Client: Which surface of the target, a Kyrpidia serine protease, does this nanobody cover?

Target: MRCWADIRGDIVVFTLEETSSGQVQPRPPVSPEVSRAMPGRSGVLIHAVGGVGLNQIGGCIDVLNIHAYVKQIDVPRLAYVATDVRQLTAFMRVAKAWGLHGRASYFNHMADALEHLGGSSVRAVMTA

Starting nanobody: QVQLQESGGGLEQAGDSLRLSCAASGLTDRYTIDGWFRQAPGKEREFVAYISGRDGSTYYTNSVKGRFTISRDNAKNTVYLQMNSLKPEDTAVYYCARWNPIYYLIYGYEGIYWGQGTQVTVSS

Co-folded model of the target and the binder:
Amino acid sequence: MRCWADIRGDIVVFTLEETSSGQVQPRPPVSPEVSRAMPGRSGVLIHAVGGVGLNQIGGCIDVLNIHAYVKQIDVPRLAYVATDVRQLTAFMRVAKAWGLHGRASYFNHMADALEHLGGSSVRAVMTA
Amino acid sequence: QVQLQESGGGLEQAGDSLRLSCAASGLTDRYTIDGWFRQAPGKEREFVAYISGRDGSTYYTNSVKGRFTISRDNAKNTVYLQMNSLKPEDTAVYYCARWNPIYYLIYGYEGIYWGQGTQVTVSS
Repeated sequence: MRCWADIRGDIVVFTLEETSSGQVQPRPPVSPEVSRAMPGRSGVLIHAVGGVGLNQIGGCIDVLNIHAYVKQIDVPRLAYVATDVRQLTAFMRVAKAWGLHGRASYFNHMADALEHLGGSSVRAVMTA
Repeated sequence: QVQLQESGGGLEQAGDSLRLSCAASGLTDRYTIDGWFRQAPGKEREFVAYISGRDGSTYYTNSVKGRFTISRDNAKNTVYLQMNSLKPEDTAVYYCARWNPIYYLIYGYEGIYWGQGTQVTVSS
């Protein structure tokens, strides 16, 4: 699995993508410029692309470090994007385990999540 | 400069308990994550557990939940892994690790400070 980060306005976007190698050593997810800008952002978005496994969502080190970052910086809003309802359910379990569920929202589409985190009213998809 | 020294590894029987210690030197703060990883022969190094410096919250890989407990003595700057109900599948070199989440996000694996490892062997 690979993880990288991007800045979109006041949002840090983390993307998780399954790789064919199954490799767990990520490339650096952010540039030094992005890293220096990450504190003080008002939102984090976590996007699971394609076939990221449910066990990877539940326990991989990238997911753990992203959630520790959200907790450490006290980021006020968190959004998850995945097309598979089972992936969103796994993220909801992780968010609950971190005590972050109250600031979390769940979406099937990236555009809706970004609009929500930008302060626009967008209906979140909550899958249980 | 962070330096980590594991101790407490050894040969155990299935069902036994073992406590690993990690003495750390160097700076720490409330954002420091301390953890344990393990590497079985021929396998990639895998996450076992961590403890957060911010709030003392803990997290465990599924295969050790309910059996292993991570803790930290801040006065001694020492992290412990209490391993109960040991199984042959727990046989590995155990590595203490220390990182900051932001630094890990920049540098990946190189953002983790590693100990030299301690062998744990569990016979059936």

Consultant: Mainly the helical stretch from Ile61 to Gln72, plus nearby Val30, Ser35 and Trp98. All structures and binding outcomes here are computed, and none are measured. Numbering is sequential along each chain. Replacements are in the binder, and the residues they touch are the target's.

Client: Does changing aspartate 55 to serine and tyrosine 59 to arginine, both in CDR2, gain or lose affinity?

Consultant: It loses predicted affinity. Asp55 only grazes Lys71, while Tyr59 hydrogen-bonds to the Gly58 backbone. The variant has no reliable pose, so the cause is unclear.

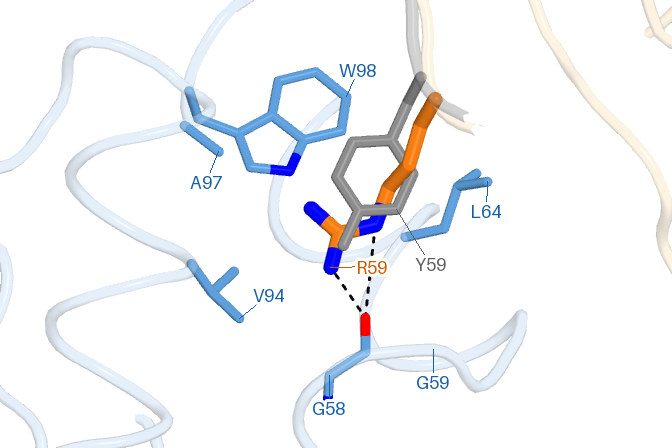
Tyrosine 59 to arginine near target Gly58 and Trp98, with the old side chain gray, the new orange and target residues blue. Only one of the repeated predictions is pictured each time, with dashes for its possible hydrogen bonds; the text goes by what most predictions agree on, which may be fewer bonds.

Client: Is binding lower or higher after tyrosine 31 to aspartate, tyrosine 59 to valine and isoleucine 102 to phenylalanine?

Consultant: Higher, as predicted. In CDR1, Asp31 adds a hydrogen bond to its Gln72 contact. Val59 trades the Gly58 bond for nonpolar contact with Trp98. In CDR3, the larger Phe102 reaches beyond Tyr69 to Ser35 and Met38. Any could contribute, and all three enter the parent sequence.

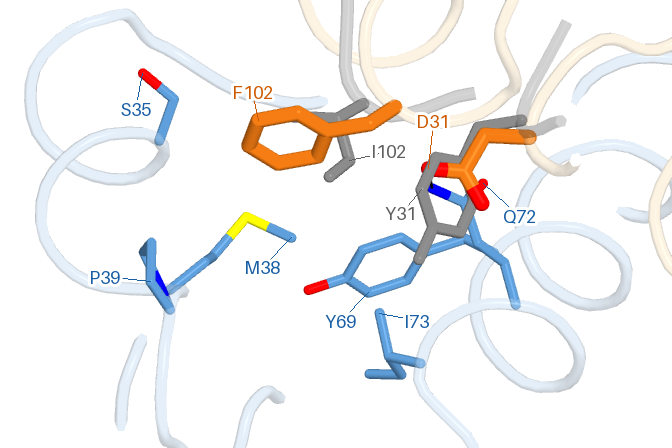
Isoleucine 102 to phenylalanine and tyrosine 31 to aspartate, with target Met38, Tyr69 and Gln72.

Client: Is binding preserved with tyrosine 50 to lysine and proline 101 to leucine?

Consultant: No, the prediction falls sharply, with no dependable pose. Tyr50 in CDR2 lies against Leu64 and Trp98, and Pro101 against Ala68 and Tyr69. A charge beside nonpolar residues may hurt, as may losing proline's rigidity.

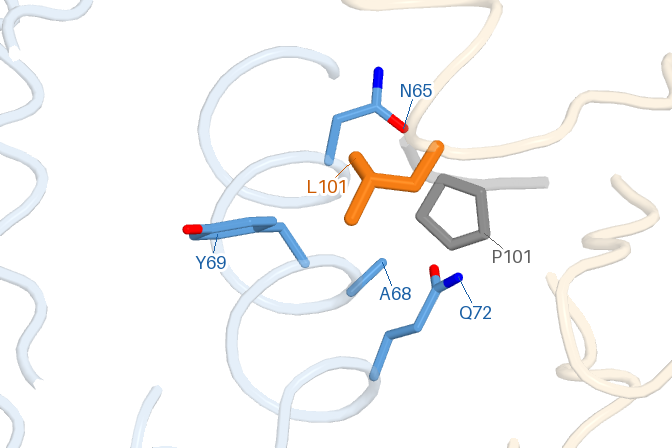
Proline 101 to leucine, with target Ala68 and Tyr69.

Client: Would aspartate 31 to asparagine and tyrosine 50 to leucine leave binding unaffected?

Consultant: No, predicted binding rises, and both join the parent sequence. Asn31 still touches Gln72 but without the hydrogen bond, and Leu50 loses steady contact, so neither explains the gain directly. A new salt bridge from binder Arg54 to target Asp74 may help.

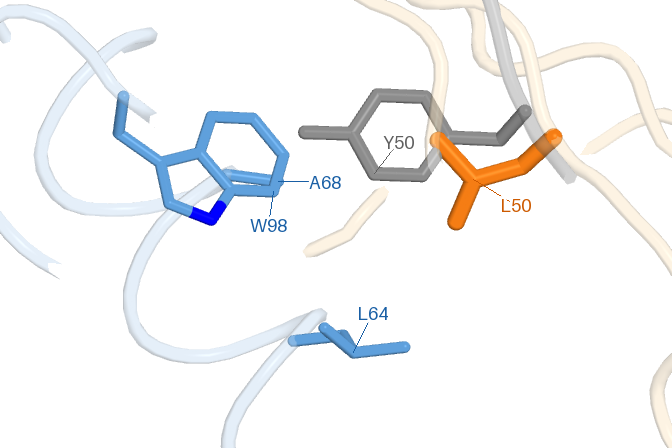
Tyrosine 50 to leucine, with target Leu64 and Trp98.

Client: Do asparagine 31 to tyrosine, phenylalanine 102 to valine and leucine 105 to phenylalanine gain or lose affinity?

Consultant: They lose a great deal in the prediction. Tyr31 adds Ile73, but the small Val102 hardly reaches Ser35 and Tyr69, and misses Met38. Phe105 gives up leucine's Asn65 contact and backbone hydrogen bond with Val30. These CDR3 losses plausibly dominate.

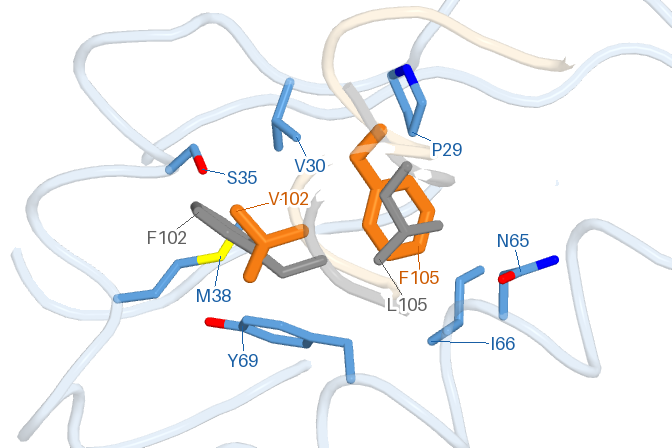
Leucine 105 to phenylalanine and phenylalanine 102 to valine, with target Val30, Asn65 and Tyr69.

Client: Is binding lower or higher after arginine 54 to lysine and asparagine 100 to serine?

Consultant: It is predicted to be lower. Lys54 keeps the charge but touches Gln72 instead of Lys71 and Asp74, losing the salt bridge. Ser100 drops a marginal Gln72 contact. Either could matter.

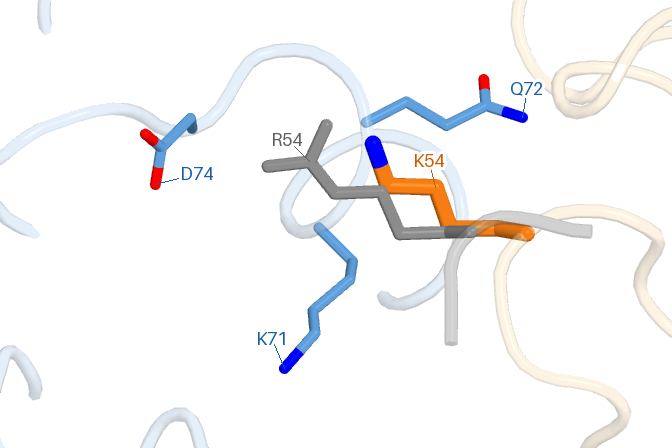
Arginine 54 to lysine, with target Lys71, Gln72 and Asp74.

Client: Does binding survive tyrosine 104 to phenylalanine and glycine 108 to alanine?

Consultant: Modelled binding is greatly reduced. Phe104 still rests on Ile61, Asp62 and Asn65, but has no hydroxyl to bond with Asp62. Ala108 loses glycine's faint Pro28 contact and may constrain the loop. Their effects can't be separated.

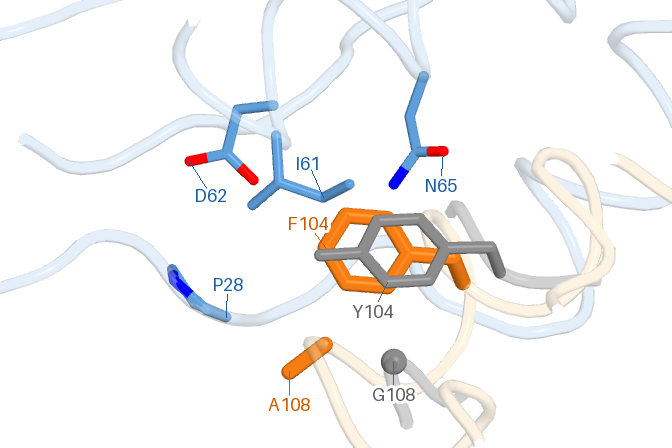
Tyrosine 104 to phenylalanine and glycine 108 to alanine, with target Pro28 and Asp62.

Client: Is it true that asparagine 31 to leucine and asparagine 100 to threonine make no difference?

Consultant: No, expected binding drops steeply. Leu31 keeps the Gln72 contact, while Thr100 holds none. The pose shifts, and the binder's salt bridges from Arg54 to Asp74 and Asp55 to Lys71 disappear, so the harm may be indirect.

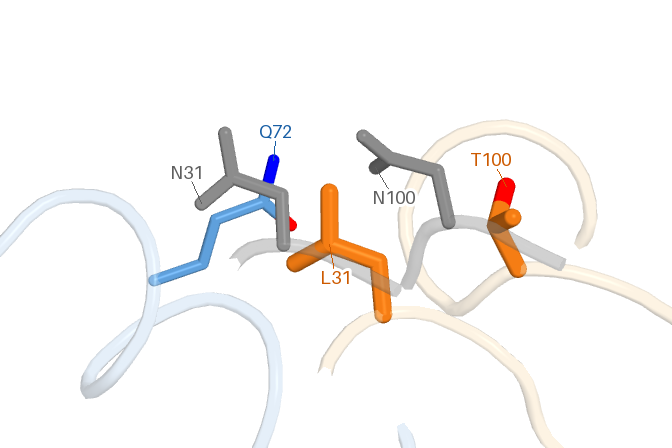
Asparagine 31 to leucine and asparagine 100 to threonine, with target Gln72.

Client: Does tyrosine 104 to serine gain or lose affinity?

Consultant: It gains predicted affinity and becomes the parent sequence. Serine gives up the ring's contacts and the Asp62 bond, and hydrogen-bonds to Asn65 instead. Framework Phe37 now reaches Leu64, and Phe47 reaches Gly59, suggesting that a small polar residue lets the binder settle differently. Those two salt bridges vanish here too, so neither they nor this position's Asp62 bond seem essential.

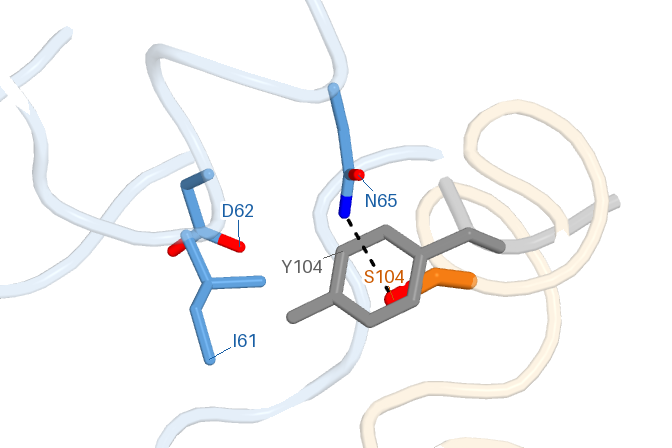
Tyrosine 104 to serine, with target Ile61, Asp62 and Asn65.

Client: Is binding lower or higher after valine 59 to leucine and leucine 105 to phenylalanine?

Consultant: Much lower, by prediction. Leu59 keeps valine's partners, Ala97 and Trp98. Phe105 moves from Pro29 and Tyr69 toward Phe14, Met38 and Ile66, again losing the Val30 backbone bond. That makes it the likelier cause.

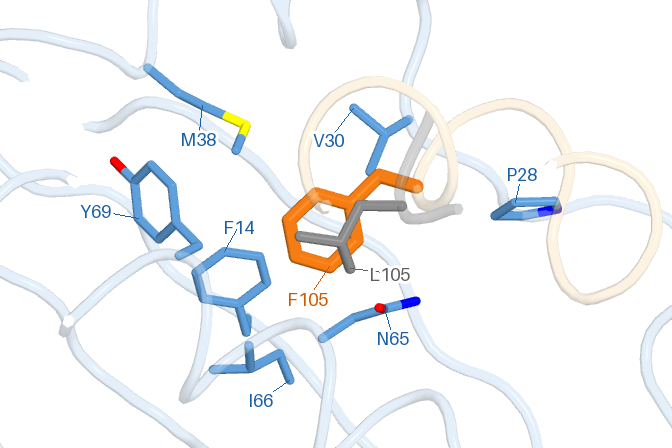
Leucine 105 to phenylalanine, with target Phe14, Val30 and Ile66.

Client: Is binding preserved with arginine 54 to leucine, valine 59 to phenylalanine and tyrosine 109 to glutamate?

Consultant: No, computed binding is far weaker. Leu54 only brushes Gln72, and Phe59 leaves Trp98 for Gly58, Leu64 and Val94. Glu109 loses tyrosine's contacts with Pro26, Ile61 and Asp62, hydrogen bond included. Asp62 may repel it, though all three replacements could contribute.

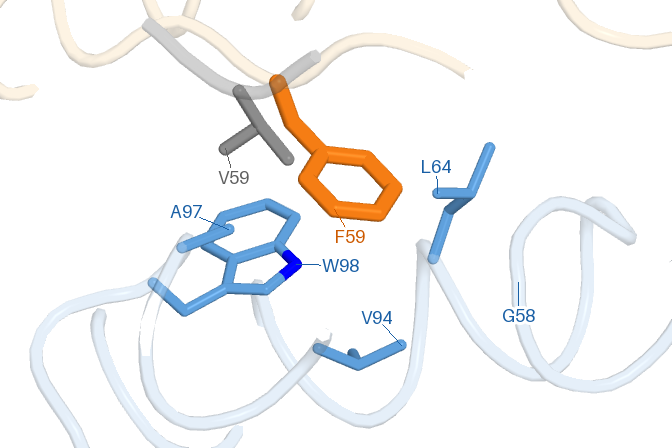
Valine 59 to phenylalanine, with target Leu64, Val94 and Trp98.

Client: Would arginine 54 to proline, tyrosine 107 to phenylalanine and isoleucine 112 to glutamine leave binding unaffected?

Consultant: No, a large drop is predicted. Pro54 loses Gln72, while position 107 stays marginal to Pro28. Gln112 still touches Ile61, but its polar amide probably suits that nonpolar partner less well.

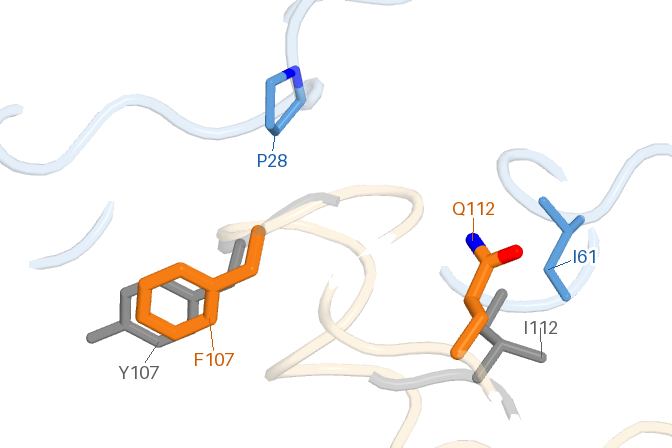
Isoleucine 112 to glutamine and tyrosine 107 to phenylalanine, with target Ile61 and Pro28.

Client: Does phenylalanine 102 to leucine gain or lose affinity?

Consultant: It loses heavily in the prediction. Leucine keeps Tyr69 and even adds Met38 and Pro39, but binder Phe37, Phe47 and Val59 lose Ile61, Gly59 and Ala97, respectively. An aromatic ring against Tyr69 may help position the whole binder.

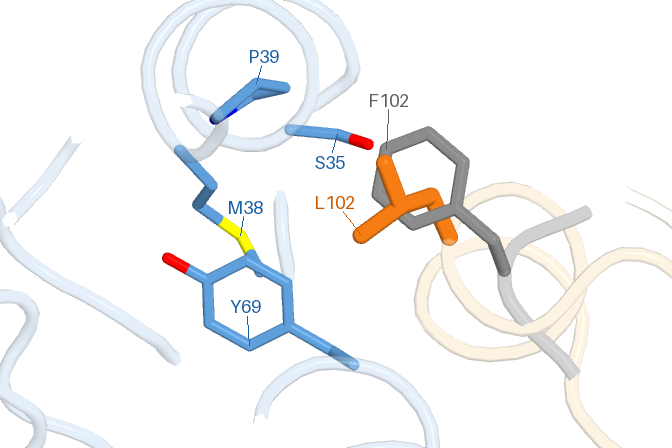
Phenylalanine 102 to leucine, with target Met38, Pro39 and Tyr69.

Client: Is binding lower or higher after valine 59 to tyrosine and isoleucine 112 to valine?

Consultant: Far lower, as modelled. Tyr59 regains the Gly58 bond and adds Leu64, but the shorter Val112 scarcely reaches Ile61, and binder Phe37 loses Leu64. Bulk at 59 or lost reach at 112 could be responsible.

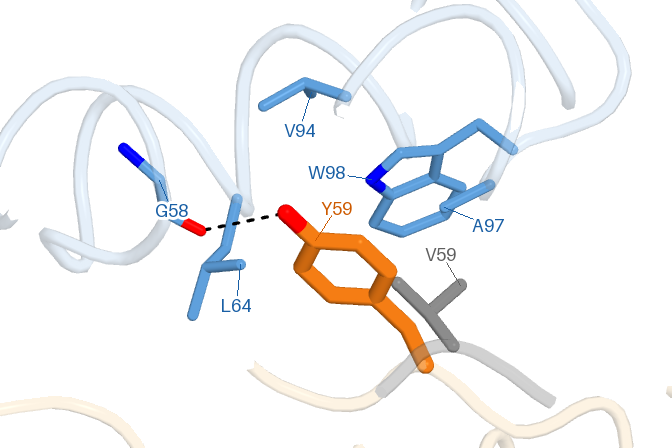
Valine 59 to tyrosine, with target Gly58, Leu64 and Trp98.

Client: Is binding preserved with leucine 105 to isoleucine?

Consultant: No, predicted binding falls substantially. Like phenylalanine, isoleucine trades Pro29, Tyr69 and the Val30 backbone bond for Phe14, Met38 and Ile66. Its size matches leucine's, so branching next to the backbone probably spoils the fit.

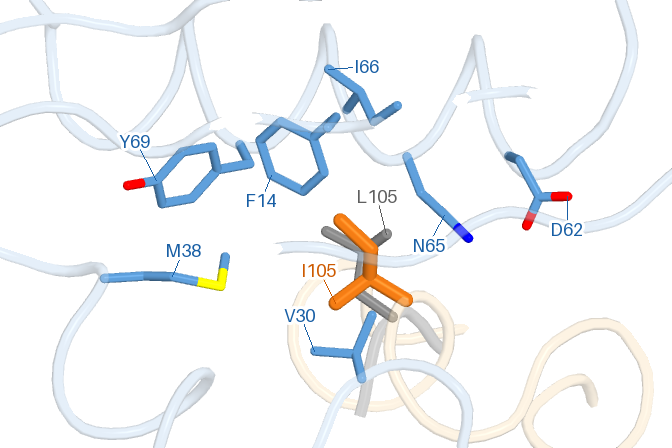
Leucine 105 to isoleucine, with target Phe14, Val30 and Tyr69.

Client: Which design is best overall?

Consultant: The one carrying Asn31, Leu50, Val59, Phe102 and Ser104. It has a confident modelled interface and is predicted to bind far better than the start.

Final nanobody: QVQLQESGGGLEQAGDSLRLSCAASGLTDRNTIDGWFRQAPGKEREFVALISGRDGSTVYTNSVKGRFTISRDNAKNTVYLQMNSLKPEDTAVYYCARWNPFYSLIYGYEGIYWGQGTQVTVSS

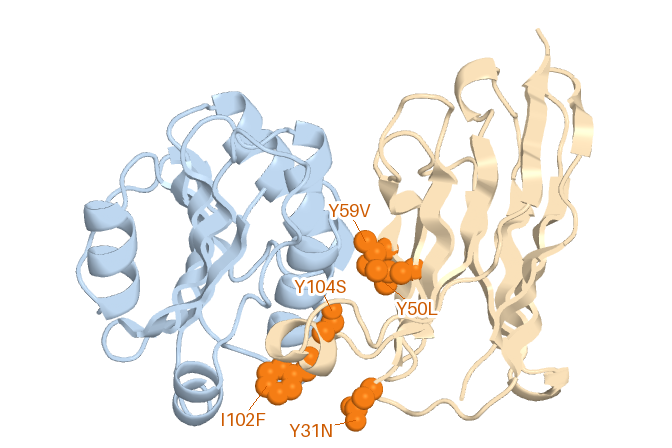
The final complex, with the target pale blue, the binder pale orange and side chains differing from the start as orange spheres.

Client: What does this target want from a binder?

Consultant: The predictions favor nonpolar cover for target Ile61, Leu64 and Trp98, supplied by binder Phe37, Phe47, Leu50, Val59, Ile112 and Trp114. They favor hydrogen bonds from binder Trp99 and Ser104 to Asn65, and from Tyr109 to Asp62, with Pro101 against Ala68 and Arg54 against Gln72.

Single replacements give the firmest guidance: an aromatic ring at 102 against Tyr69, a small polar side chain at 104, and leucine at 105, its backbone bonded to Val30. Avoid leucine at 102 and isoleucine at 105. Combined replacements more tentatively argue against phenylalanine at 105, charge at 50, 59 or 109, bulk at 59, and a shorter or polar residue at 112.